# A nanobody against the strand and helix of a TusA family sulfurtransferase

The starting design is a nanobody that sits against a strand and a helix of its target, a TusA family sulfurtransferase from Actinomycetes. All structures and binding effects described here are inferred by computation, not observed.

Target sequence: MATPTRYRLDVLGHPCPFPLVEAAVALEQLEAGDELAIAFDCPEATRSLPAWAHTQGHEVTALDHRDGSWTITLRKA

Starting nanobody: EVQLVESGGGVVQPGRSLRLSCAASGFTIDDYSLHWVRQAPGKGLEWIGNIKDDGTTKYNPSLKSLVTISRDDSTNTLYLQMNSLRAEDTAIYYCARLDDFPLPDPGDYLIEIYWGKGTLVTVSS

This is the structural model for those sequences.
Amino acid sequence: MATPTRYRLDVLGHPCPFPLVEAAVALEQLEAGDELAIAFDCPEATRSLPAWAHTQGHEVTALDHRDGSWTITLRKA
Amino acid sequence: EVQLVESGGGVVQPGRSLRLSCAASGFTIDDYSLHWVRQAPGKGLEWIGNIKDDGTTKYNPSLKSLVTISRDDSTNTLYLQMNSLRAEDTAIYYCARLDDFPLPDPGDYLIEIYWGKGTLVTVSS
């Protein structure tokens, strides 16, 4: 079983809703099983990213919070 | 300097077709994956499709029969053809270039995305 490729997307300072747009575009480039770690500080994305990922069938494997910013990790279905 | 400028938006009647353009500068479009995305007023974002550097295309399954992505390397321009437009196709349409770069750890990559500013399409009677 191949080790999944891990991608990082830094969207700190990007206003809502751009973190979601950027995540959606990035995930289309990944293969099934790969992971995308997204760093963002748009508070609305703490709800919209997991919700969107669920509707697409992607897995949320982590969501971490630090001083007004977050990192969410998604695994592409 | 990398720039992407969308154009061709405007008011169009339902049932009509519309072609959007994305003029690229600072890079050669056949070297990159290019994407179209839209956001309807008050709604989430929807990926439309892409064209890869080798010219192959992929589309959102819900839009596949209605849209075509192409490019013209001689004018360095990406296109989105939309047919049979409906009121629900009203949105701001964006083009984007996606890059990735290897990081020191094996299998670890950084993604960068370059965005256009968008063009508004309004489908209205």

Numbering runs sequentially along each chain, without an antibody scheme. The nanobody's CDR3 lies along the strand, where G107, Y109 and I111 make backbone hydrogen bonds to the target's R6 and R8. Its L98 and I113 cover the helix around the target's E22, V25 and A26, flanked by framework residues including L45, W47 and W115. Each round edits the parent sequence, the best nanobody so far.

## Where strand and helix meet

Round 1 combines S33L and I111Q. S33 hydrogen-bonds to the target's Q29, while the I111 side chain lies against its Y7, L9 and A26. The pair is expected to hurt binding. No reliable pose emerges, so contacts cannot apportion the blame.

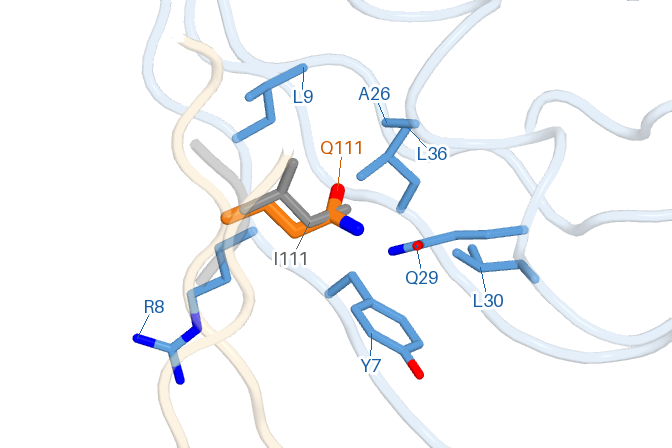
I111Q, with the old side chain in gray, the new one in orange, and target residues Y7, R8, L9, A26, Q29, L30 and L36 in blue. Each close-up shows one of several predicted models, with close polar atoms joined by dashes; a bond that most other predictions lack is treated as absent in the text.

Round 2 tries L98W, replacing a leucine that rests on the target's V25, A26 and Q29. The variant is a poorer predicted binder and cannot be placed with confidence. The indole may be too bulky for this spot on the helix.

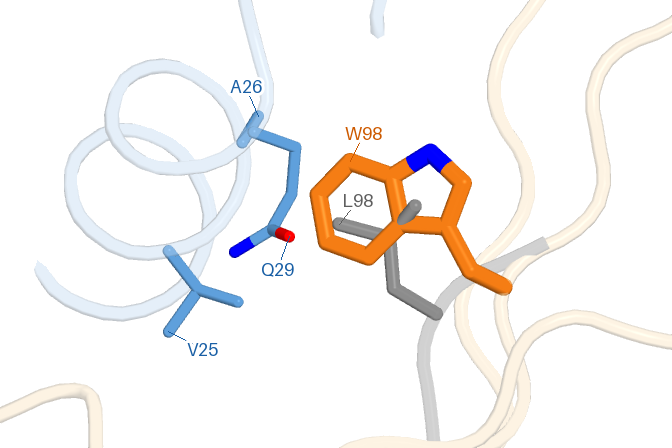
L98W beside target residues V25, A26 and Q29.

## Along the strand

Round 3 makes G107V, where glycine bonds through its backbone to the target's R6. Predicted binding is about the same, and the parent sequence stays. Valine touches the target's R6, Y7 and R8, while the binder's D108 takes over the backbone bond to R6 and gives up its salt bridge to R8. Gains and losses appear to cancel.

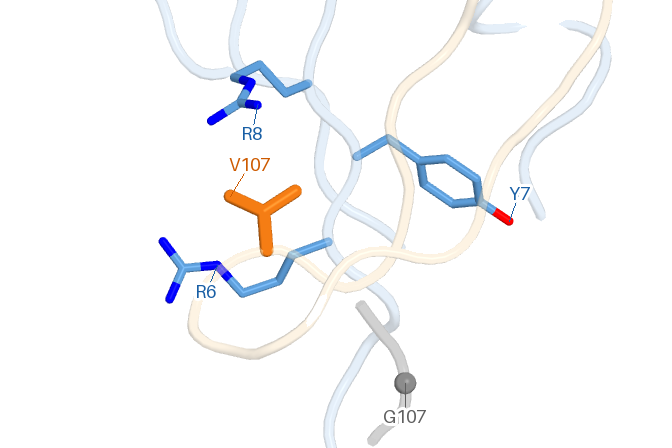
G107V with target residues R6, Y7 and R8, the old binder laid onto the new pose.

Round 4 pairs Y109W with I113L. The tyrosine lies on the target's T5 and Y7, the isoleucine on its E22 and V25. Together the edits are expected neither to help nor to hurt, and they are set aside. Tryptophan reproduces the tyrosine's contacts, suggesting room for another aromatic ring, while leucine keeps E22 but loses V25.

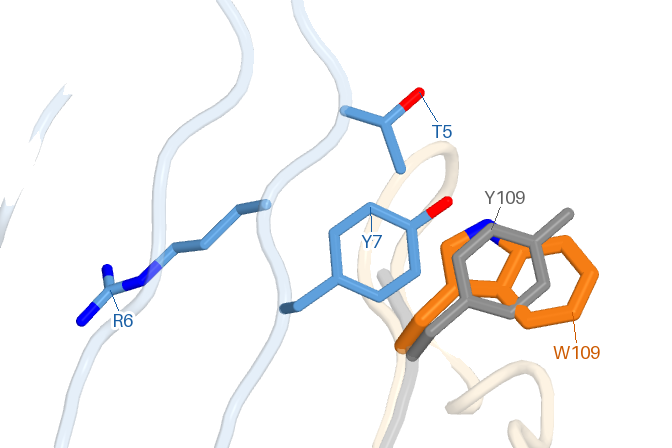
Y109W against target residues T5, R6 and Y7.

Round 5 makes I111Q alone, removing the isoleucine that spans the target's Y7, L9 and A26. This is expected to be a much weaker binder, and it has no dependable pose. A polar amide probably suits this hydrophobic seam badly, since burying it costs hydrogen bonds to water.

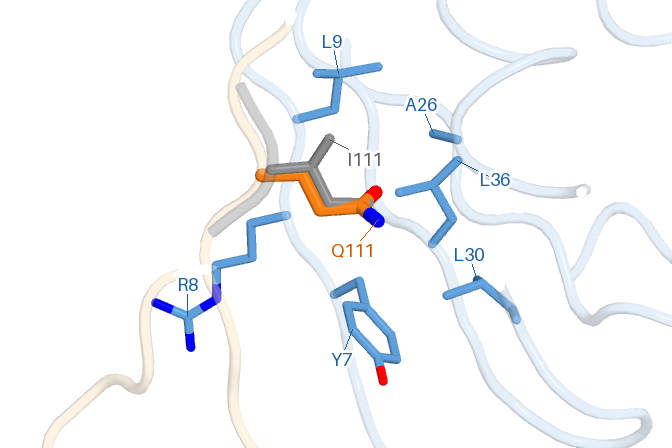
I111Q among target residues Y7, R8, L9, A26, L30 and L36.

## The face of the helix

Round 6 brings I29S and I113F. The binder's I29 has no lasting contact with the target, and I113 meets the target's E22 and V25. The result is a better predicted binder and becomes the parent sequence. Phenylalanine keeps the same partners, and the binder's L45 and W115 now reach the target's F18, although L98 loses the target's Q29 and D100 slips from its Y7. The broader ring plausibly seats the nanobody better, but neither edit is tested alone.

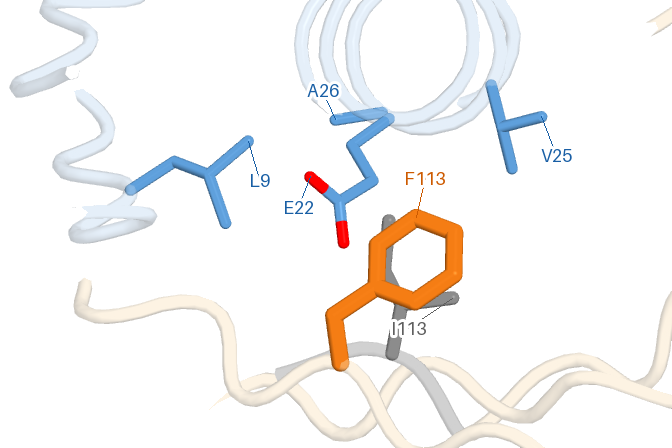
I113F with target residues L9, E22, V25 and A26.

Round 7 joins D105G, at a position with no stable target contact, to F113I, which removes the ring from the target's E22 and V25. The combination is expected to hurt. Isoleucine touches both residues and the target's L9, but the binder's W115 loses F18. Because serine remains at binder position 29, this points to phenylalanine as the source of the earlier gain, though D105G clouds the comparison.

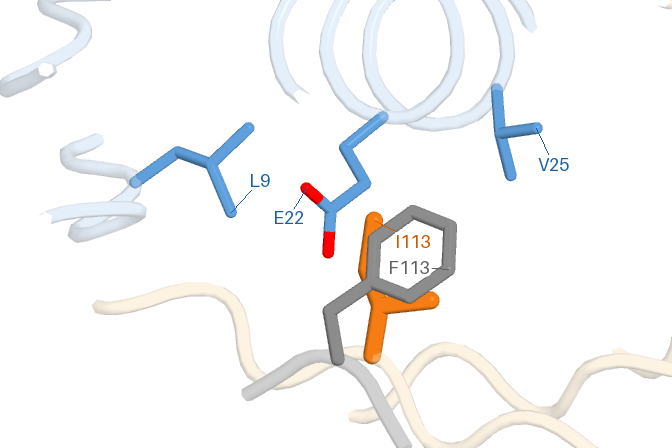
F113I with target residues L9, E22 and V25.

In round 8, L98R and F113Q replace the leucine on the target's V25 and A26 and the ring on its E22 and V25. A far poorer predicted binder results. Arginine hydrogen-bonds to the backbone of A26 and glutamine to E22, yet neither covers V25. The polar bonds apparently fail to repay the lost hydrophobic packing.

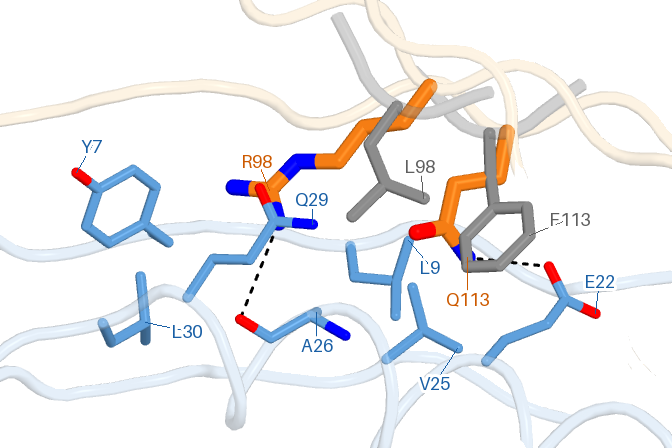
L98R and F113Q amid target residues Y7, L9, E22, V25, A26, Q29 and L30.

## Around the target's R6 and Y7

Round 9 makes D100I, at an aspartate that only grazes the target's Y7. The edit is expected to help and is carried into the parent sequence. Isoleucine settles against Y7, probably because a hydrocarbon side chain covers an aromatic ring more comfortably than a water-seeking carboxylate does.

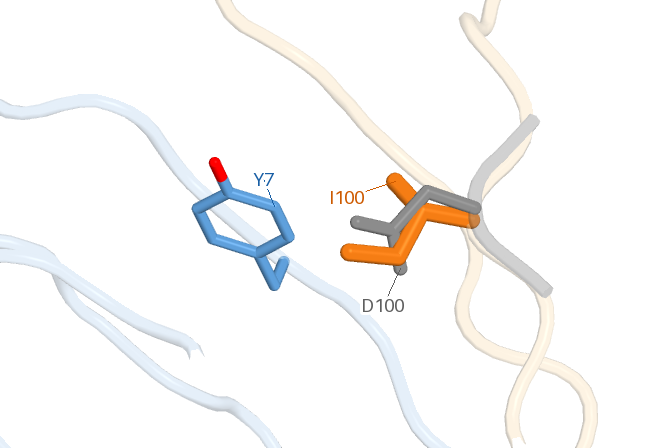
D100I next to target residue Y7.

Round 10 exchanges that isoleucine on Y7 for its isomer, with I100L. The variant is expected to be a weaker binder. Leucine still touches Y7, so the contacts offer no explanation, though isoleucine's branch near the backbone may give a better fit.

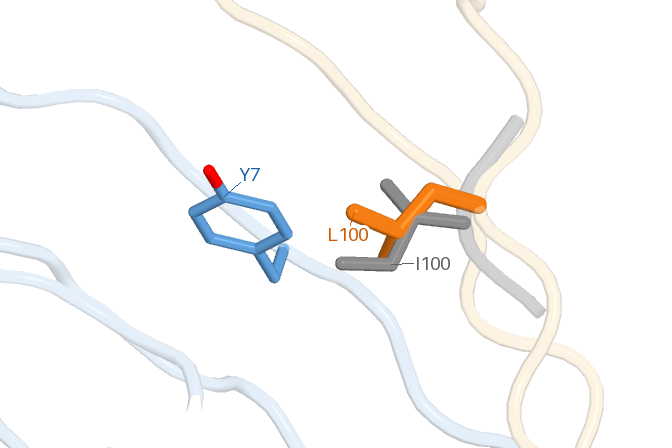
I100L next to target residue Y7.

Round 11 combines K52E and G107I. The lysine just brushes the target's Q29, and the glycine bonds to the backbone of its R6. These edits are expected to hurt greatly. Glutamate remains marginal at Q29, while isoleucine lies on the target's Y7 and R8 without the backbone bond. Valine is tolerated at binder position 107, so suspicion falls partly on the charge reversal near an acidic helix, but the effects cannot be separated.

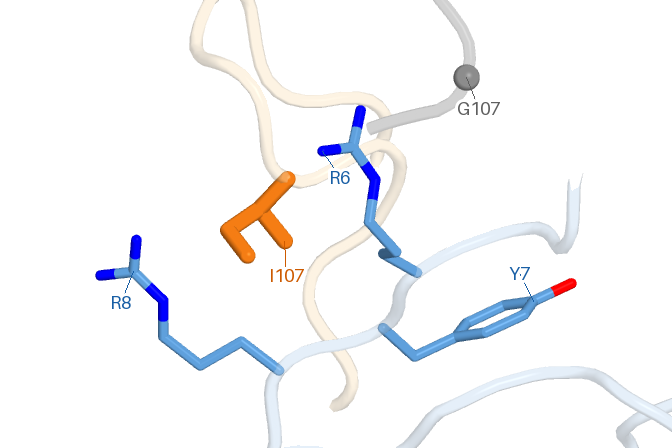
G107I with target residues R6, Y7 and R8, the old binder superimposed on the new pose.

Round 12 tries G107N at the same glycine, the backbone partner of the target's R6. Predicted binding hardly changes, and the parent sequence keeps glycine. Asparagine preserves the bond, and its side chain seems to add little.

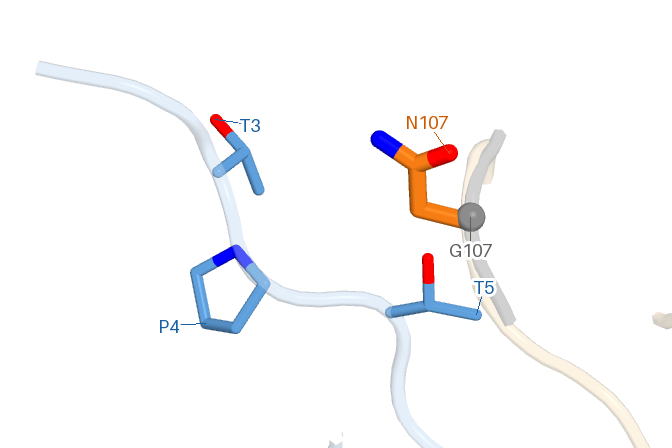
G107N near target residues T3, P4 and T5.

## Over the target's E22 and V25

Round 13 makes F113H, changing the ring that lies over these helix residues. The variant is a much poorer predicted binder. Histidine touches the same pair, but the binder's L45 loses the target's P17, and W115 loses its V21. A smaller, more polar ring seems unable to support the surrounding packing.

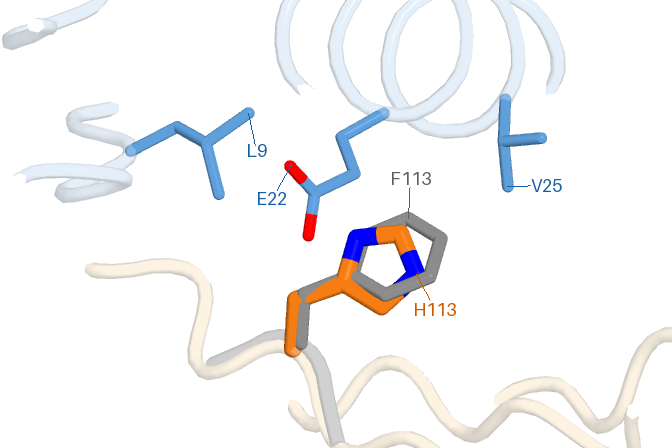
F113H with target residues L9, E22 and V25.

Round 14 couples K52S, at the lysine skimming the target's Q29, with F113Y over its E22 and V25. Binding is expected to be far weaker. Serine makes no persistent contact. Tyrosine keeps the ring's partners, adds the target's L9 and hydrogen-bonds to the backbone of its E22 and A26, yet the same framework contacts vanish as with histidine. That echo suggests a polar ring fits badly, although losing the lysine may contribute.

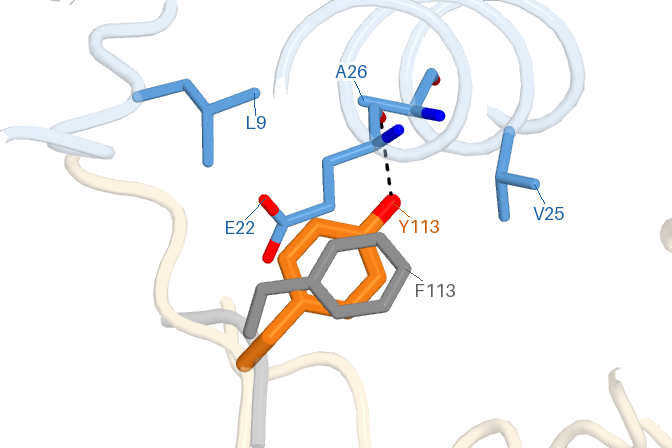
F113Y with target residues L9, E22, V25 and A26.

## The start of the strand and the end of the helix

Round 15 makes Y109L, where tyrosine covers the target's T5 and Y7 and pairs with the backbone of its R6 and R8. The edit is expected to hurt. Leucine retains all these contacts, leaving the cause uncertain. Given the tolerance for tryptophan in round 4, a broad aromatic face may matter.

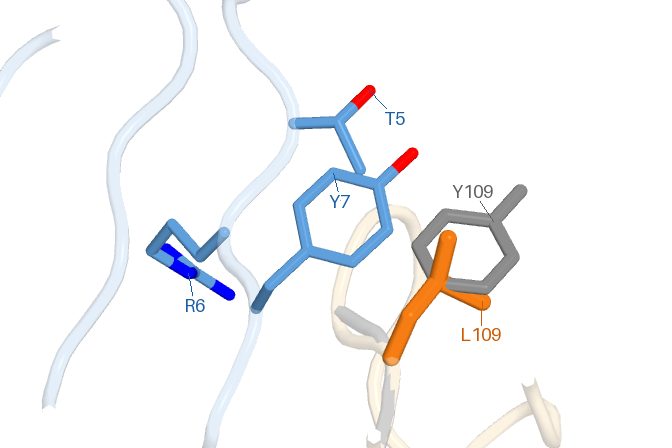
Y109L against target residues T5, R6 and Y7.

Round 16 tests K58H, at a CDR2 lysine that leans on the target's E28 and forms a salt bridge with it. The variant is a comparable predicted binder and is not adopted. Histidine holds no regular contact, which implies that the salt bridge contributes little, as is common for charge pairs exposed to water.

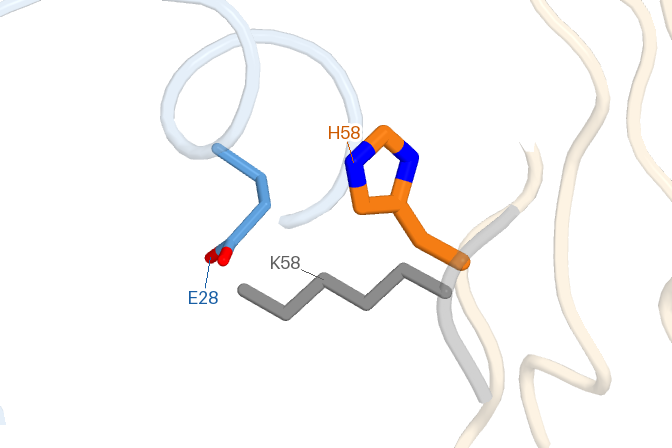
K58H near target residue E28.

Round 17 pairs L98I with Y109T. In the parent sequence, the leucine touches the target's V25, A26 and Q29, and the tyrosine lies along its T5 to R8. This variant is expected to be a much weaker binder. Isoleucine keeps only V25, threonine keeps only Y7 and the backbone bond to R8, and the binder's I100 loses Y7. Thinner packing on both helix and strand is the likely cause.

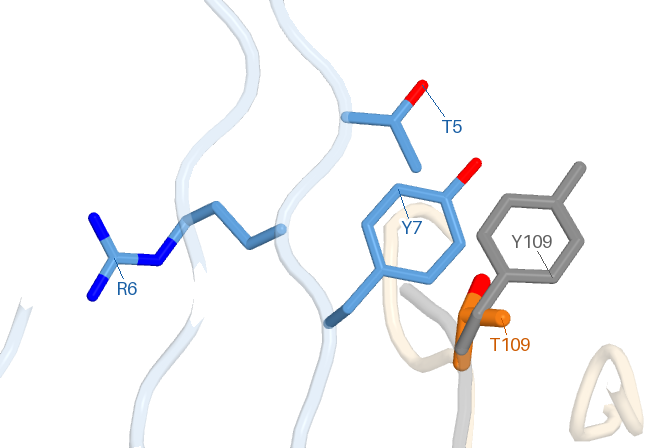
Y109T against target residues T5, R6 and Y7.

## The interface as a whole

The best design is the parent sequence established in round 9. It carries I29S, D100I and I113F, has a confidently modelled interface, and is a far better predicted binder than the starting nanobody.

Final nanobody: EVQLVESGGGVVQPGRSLRLSCAASGFTSDDYSLHWVRQAPGKGLEWIGNIKDDGTTKYNPSLKSLVTISRDDSTNTLYLQMNSLRAEDTAIYYCARLDIFPLPDPGDYLIEFYWGKGTLVTVSS

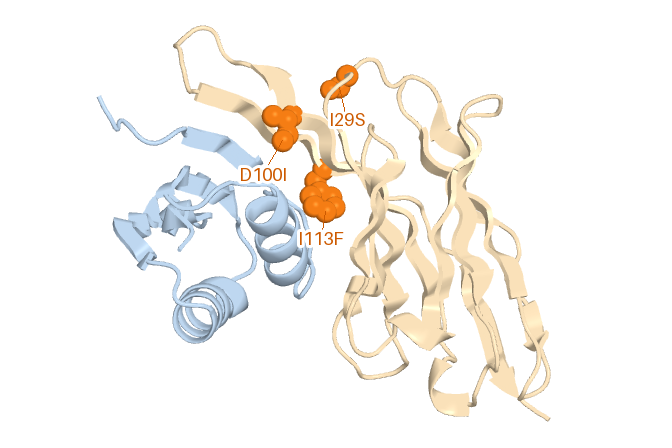
The whole final complex, with the target in pale blue, the binder in pale orange, and side chains that differ from the start as orange spheres.

The predictions favor a binder that pairs its CDR3 backbone with the target's R6 and R8 and covers the adjoining surface with hydrophobic side chains of the right shape. On the strand side, that means isoleucine at binder position 111 against the target's Y7 and L9, isoleucine at 100 against Y7, and an aromatic residue at 109 over T5 and Y7. On the helix, it means leucine at binder position 98 and phenylalanine at 113 around the target's V25, with the framework's L45 and W115 reaching its F18 and V21.

The predictions disfavor polar replacements at binder positions 111 and 113, tryptophan at 98, and leucine at 100 or 109. Added hydrogen bonds do not rescue the variants that lose packing. Binder positions 58 and 107 tolerate some change without predicted gain, while K52 is prudently kept, since its edits are never tested alone.